Side-chain swaps in a nanobody against the C-terminal domain of anaphase-promoting complex subunit 2

The target, from a protostome protein containing the anaphase-promoting complex subunit 2 C-terminal domain: MFASQVFWSYILGMLTNLGGLSLDRIHSMLRMFALGGVSEAGECTRQQLRHFLEGKLREGQLICEDDLYKLP

The starting binder, a nanobody (VHH): EVQLVESGGGQVETGGSLRLSCQASGSTASMGLWAWFRQRPGKEREFVATIFVKNGTLTYGSSVKGRFTISRDNAKSTVYLQMNSLKPEDTAVYYCYAFSDEEDSWGQGTQVTVSS

Structure prediction before any mutation:
Amino acid sequence: MFASQVFWSYILGMLTNLGGLSLDRIHSMLRMFALGGVSEAGECTRQQLRHFLEGKLREGQLICEDDLYKLP
Amino acid sequence: EVQLVESGGGQVETGGSLRLSCQASGSTASMGLWAWFRQRPGKEREFVATIFVKNGTLTYGSSVKGRFTISRDNAKSTVYLQMNSLKPEDTAVYYCYAFSDEEDSWGQGTQVTVSS
């Protein structure tokens, strides 16, 4: 919950401003921009991010086309 | 391809100010965000500030928030980092970064040294 709220905030910002992004690009940008002080015990892995995004797809808050995550 | 050139680095006393500039050239029309990173001696490169092009949203690293300001001049394809209330801990090589939806671009870096 705590980490996912921060991740979602930043992912929304990225998709709003940059358009569709791949899983790998979202992951690399989250880690590069280091708002991940929220992952003190460990780092957000690509797998953790994928599971989080899959949840957002199921909730209808994202769509995925041609391996790019986008806002509906 | 985008090419980035930083300028404005130098030496300054604690409490002083510097302004860094980063000029972009090349295929700048699709740029989505600008950022500044820094690498302090013996440390990994770390995030300093970001500006998103489309809506102007700004984000800052916790150690510089309130002291540093990122801004841009779209007409000149230039981004700035205003650094106020500088501390010795701000001594680092500062790198400009830009992202389009297809590639990252990095500048060569500019040295900032804050003496006590």

The site is largely helical. Target M32 and F33 form a hydrophobic patch covered by binder L33, F37, F47, Y97 and W106. Target N17 meets CDR2, target R25 forms a salt bridge with CDR3, and target L18 touches both loops. Residues are numbered sequentially along each chain, not by an antibody scheme.

All structures and effects on binding are computed, not measured. Each trial alters the best design so far, called the parent, and is compared with it.

Trial 1 swaps K54->L in CDR2 and F99->L in CDR3, and ranks worse. In the parent, K54 lies against target N17, and F99 against target L18, L21 and R25. Leucine may cover less of that surface than the ring does, but the variant cannot be placed reliably, so its contacts are unknown.

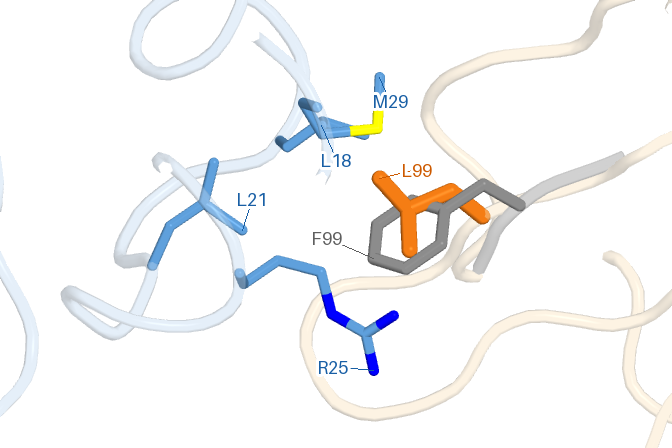
Binder F99->L near target L18, L21, R25 and M29, with the old side chain gray, the new one orange and target residues blue. Throughout, dashed lines are the polar contacts of just the one model drawn; only those that persist from model to model count as bonds in the text.

Trial 2, K54->F with D104->E, is a predicted loss. Binder F54 packs against target T16 and N17 and makes a backbone hydrogen bond to N17. In CDR3, however, the longer E104 only grazes target R25, where D104 forms a salt bridge. Keeping the charge does not keep the pairing here.

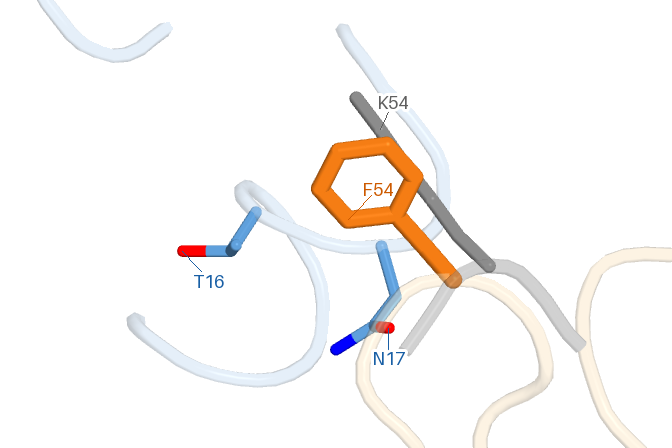
Binder K54->F beside target T16 and N17.

With T50->M in CDR2 and E102->G in CDR3, trial 3 ranks far better and becomes the parent. M50 packs against target F33, which threonine hardly reaches. G102 gains a backbone hydrogen bond to target R25, perhaps because glycine lets the loop bend closer, and binder F52 adds contact with target G13. Either swap, or both, could supply the gain.

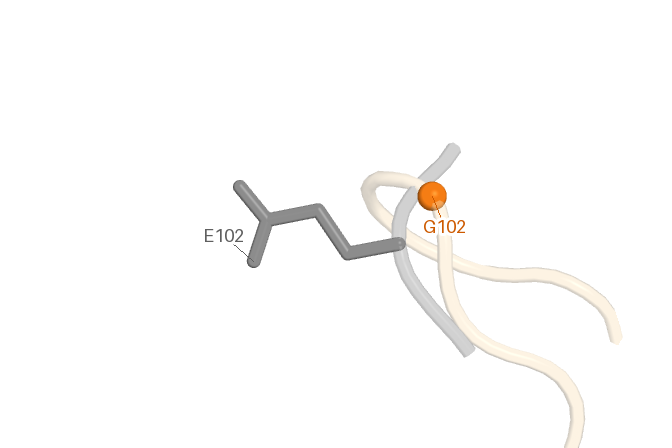
Binder E102->G, with no target residue near enough to be drawn.

Trial 4 combines G32->S in CDR1 with M50->Y, and computed binding holds about level, so the parent stays. Binder S32 only brushes target N17 and L18, while Y50 takes over the contact with target F33. Position 50 seems to accept more than one large, mostly nonpolar side chain.

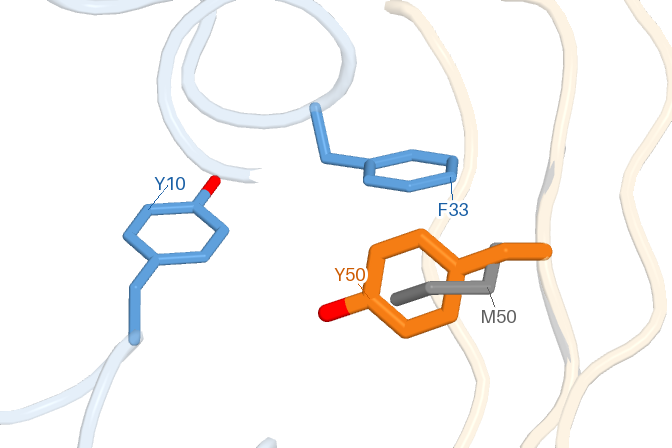
Binder M50->Y with target Y10 and F33.

In trial 5, F52->D and N55->D bring a large predicted loss. The parent's F52 rests on target G13, M14, N17 and L18, and its N55 hydrogen-bonds to N17 through backbone and side chain. No dependable pose emerges for the variant, but burying a carboxylate in place of the ring would probably be costly.

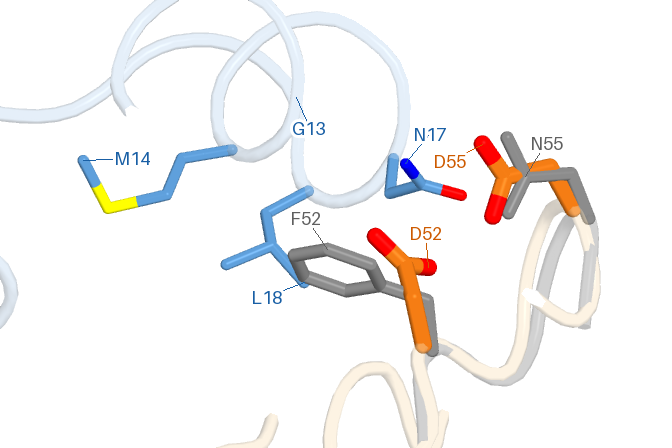
Binder F52->D and N55->D laid onto the parent's pose, with target G13, M14, N17 and L18.

Trial 6 pairs F52->I with D104->T, and computed binding goes down sharply. The swaps remove the CDR2 ring and the charge that pairs with target R25, and the new contacts are uncertain. Hydrophobicity alone may not suffice at position 52, although the two effects cannot be separated.

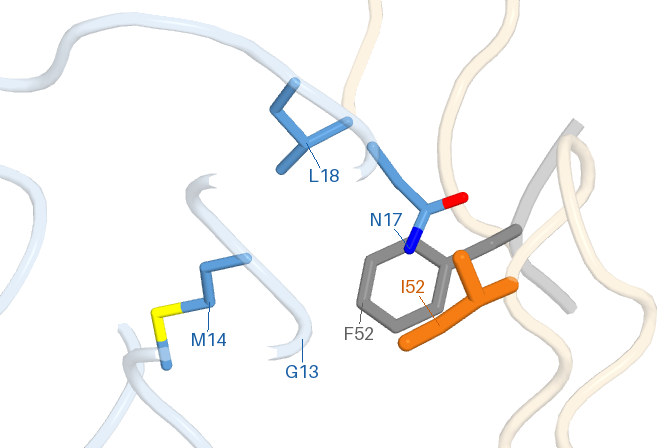
Binder F52->I among target G13, M14, N17 and L18.

Trial 7, G102->T and D104->P, is predicted to weaken binding. Binder T102 keeps the backbone hydrogen bond to target R25, so that bond does not require glycine. P104 gives up the salt bridge to the same arginine and may also restrict the shape of CDR3.

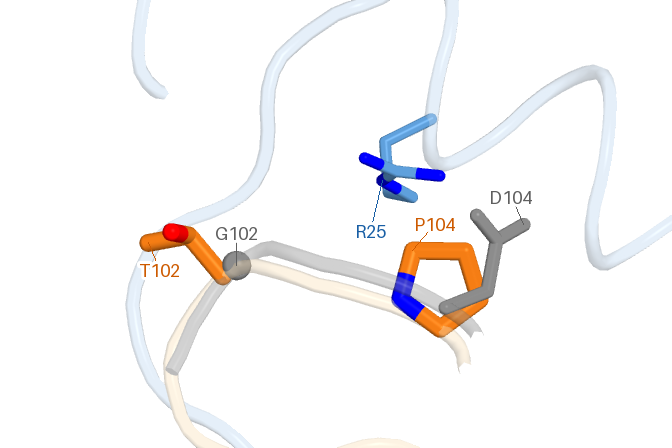
Binder G102->T and D104->P beside target R25.

The CDR2 swaps K54->Q and N55->Y in trial 8 rank far worse. Q54 loses the lysine's hydrogen bond to the target T16 backbone, and Y55 leans on T16 instead of bonding to target N17. Binder A35 and Y97 also lose touch with target F33. Added bulk appears to be a poor substitute for these polar contacts.

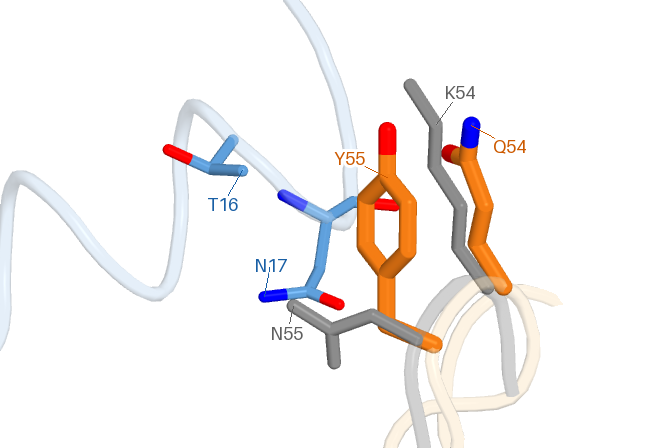
Binder K54->Q and N55->Y with target T16 and N17.

Trial 9 makes Y97->H and G102->N in CDR3, and computed binding goes down. The smaller H97 keeps target M32 but loses F33, and N102 lacks the backbone bond to target R25. CDR2 contacts also shift, with backbone bonding to target N17 passing from binder N55 to V53 and K54, so the cause may not be local.

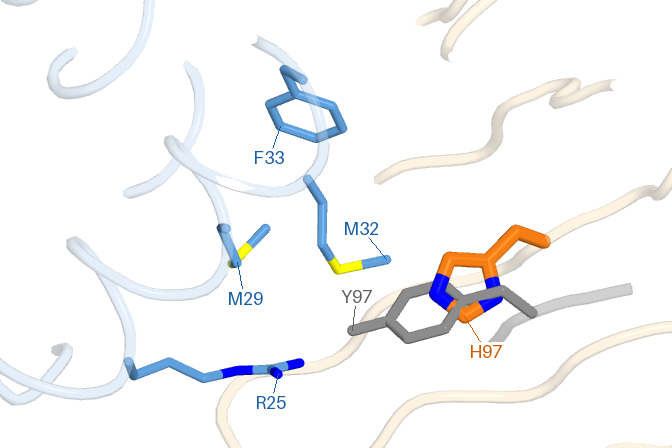
Binder Y97->H near target R25, M29, M32 and F33.

Trial 10, G32->W with G102->R, gives a large predicted loss. In the parent, binder G32 scarcely meets target L18, and G102 bonds to target R25. The variant's placement is unresolved, though crowding by tryptophan and repulsion between the arginines are both plausible.

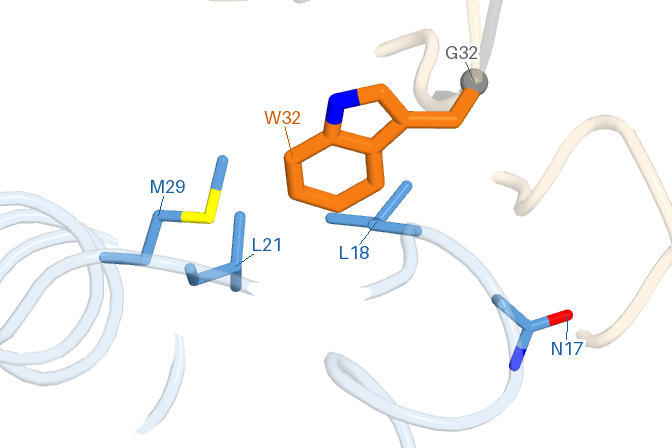
Binder G32->W laid onto the parent's pose, with target N17, L18, L21 and M29.

G32->M and N55->S in trial 11 rank about even with the parent and are not kept. Binder M32 now packs against target L18, while binder K54 loses its packing with target N17. S55 preserves the hydrogen bonds to N17, suggesting that another small polar residue can do the asparagine's job.

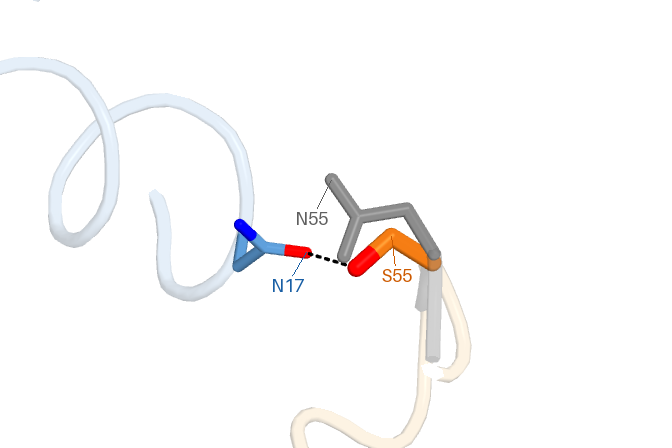
Binder N55->S beside target N17.

Trial 12 introduces L33->Y in CDR1 and F99->Y in CDR3, a predicted gain, and both swaps carry forward. Binder position 33 trades target F33 for L18 and M29, while Y99 keeps target L18 and R25 but not L21 or M29. Binder F47 gains target M32 and V38, as binder A35, F37 and Y97 shed contacts with the hydrophobic patch. The benefit may come from this broader repacking.

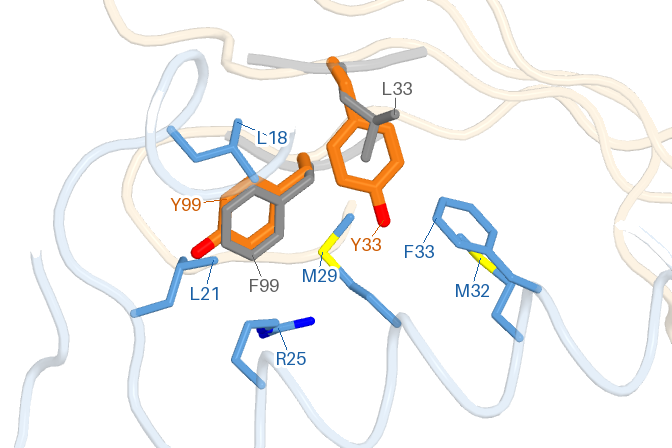
Binder L33->Y and F99->Y with target L18, L21, R25, M29, M32 and F33.

Trial 13, F52->V and K54->E, is predicted to weaken binding greatly. The parent's F52 now spans target G13, M14, N17, L18 and M29, a surface that valine is probably too small to cover. The charge reversal beside target N17 may also matter, but there is no trustworthy pose to inspect.

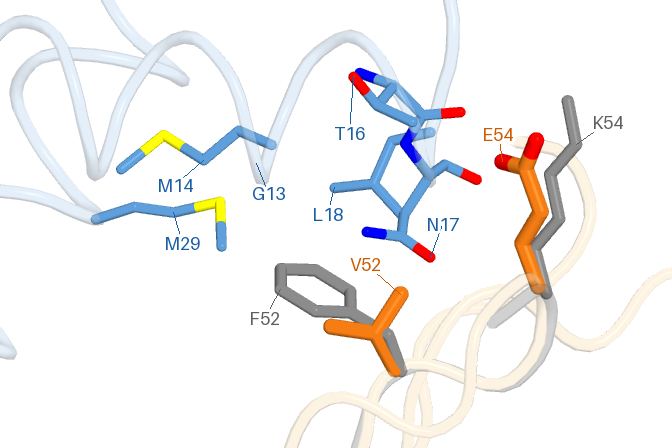
Binder F52->V and K54->E laid onto the parent's pose, with target G13, M14, T16, N17, L18 and M29.

In trial 14, G102->S and D104->T leave computed binding about unchanged, and the parent stays. The backbone hydrogen bond and the salt bridge to target R25 both disappear, while binder M50 gains target M29. The contacts do not readily explain the tie, which suggests that these bonds to R25 are dispensable in this parent.

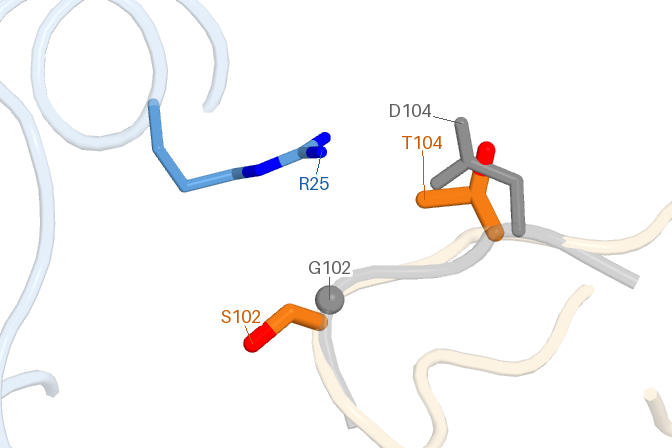
Binder G102->S and D104->T near target R25.

Trial 15 swaps F52->Y and N55->T, and computed binding goes up, making this the parent. Y52 keeps a ring on target G13, N17 and L18, though it no longer packs against M14 or M29. T55 retains the hydrogen bonds to target N17 and adds packing against it, possibly through its methyl group. Neither swap is tested alone.

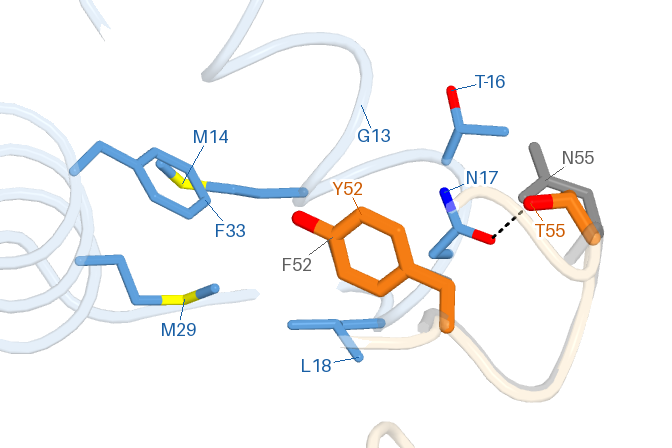
Binder F52->Y and N55->T with target G13, M14, T16, N17, L18, M29 and F33.

Trial 16, M50->W with Y99->D, ranks far worse. W50 spreads across target M29, M32 and F33, and D99 forms a salt bridge with target R25. Against these additions, position 99 loses target L18, binder G102 loses its bond to R25, and framework F47 and S62 lose target M32 and G37, respectively. The new contacts apparently fail to repay the disruption.

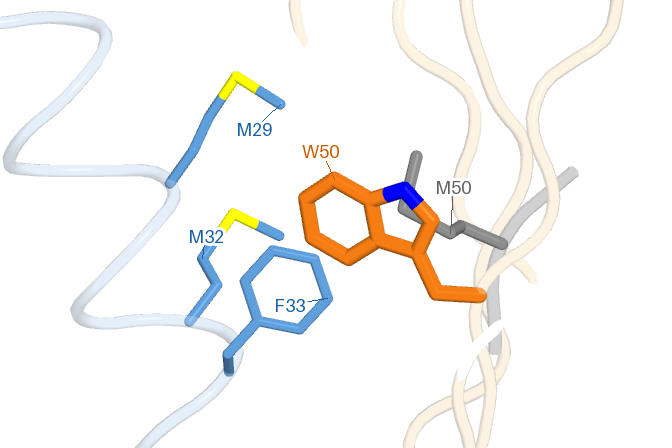
Binder M50->W against target M29, M32 and F33.

The best design is that of trial 15, which carries L33->Y, T50->M, F52->Y, N55->T, F99->Y and E102->G. It ranks far better than the start, and its interface is modelled with confidence.

Its sequence: EVQLVESGGGQVETGGSLRLSCQASGSTASMGYWAWFRQRPGKEREFVAMIYVKTGTLTYGSSVKGRFTISRDNAKSTVYLQMNSLKPEDTAVYYCYAYSDGEDSWGQGTQVTVSS

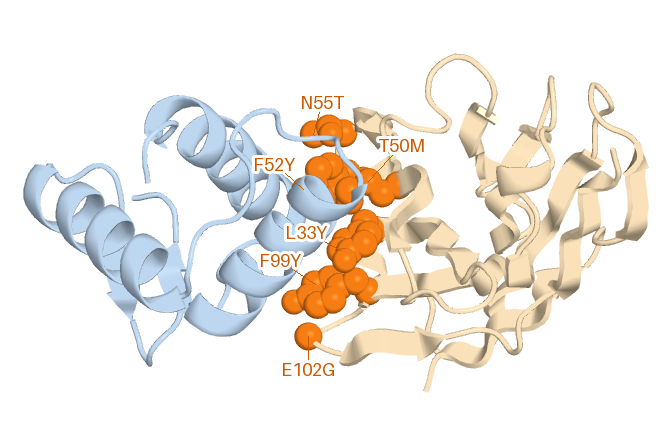
The whole final complex, with the target pale blue, the binder pale orange and side chains that differ from the start as orange spheres.

Against this target, the predictions favor aromatic rings at binder positions 33, 52 and 99, gathered around target L18, with tyrosine at each in the best design. They favor a small hydrogen-bonding residue at 55 for target N17, next to a lysine at 54 that reaches the target T16 backbone. Methionine or tyrosine at 50 suits target F33, and binder F37, F47 and T59 complete the cover of target M32, F33 and V38, while binder S62 bonds to the target G36 backbone. Binder G102 and D104 engage target R25, although serine and threonine together are tolerated there.

Because the swaps come in pairs, what to avoid is inferred. The predictions disfavor designs that remove the ring at binder position 52 or 99, place a bulky residue at 55, or carry tryptophan at 32 together with arginine at 102. An extra contact or salt bridge seems to offer little when it displaces the packing already in place.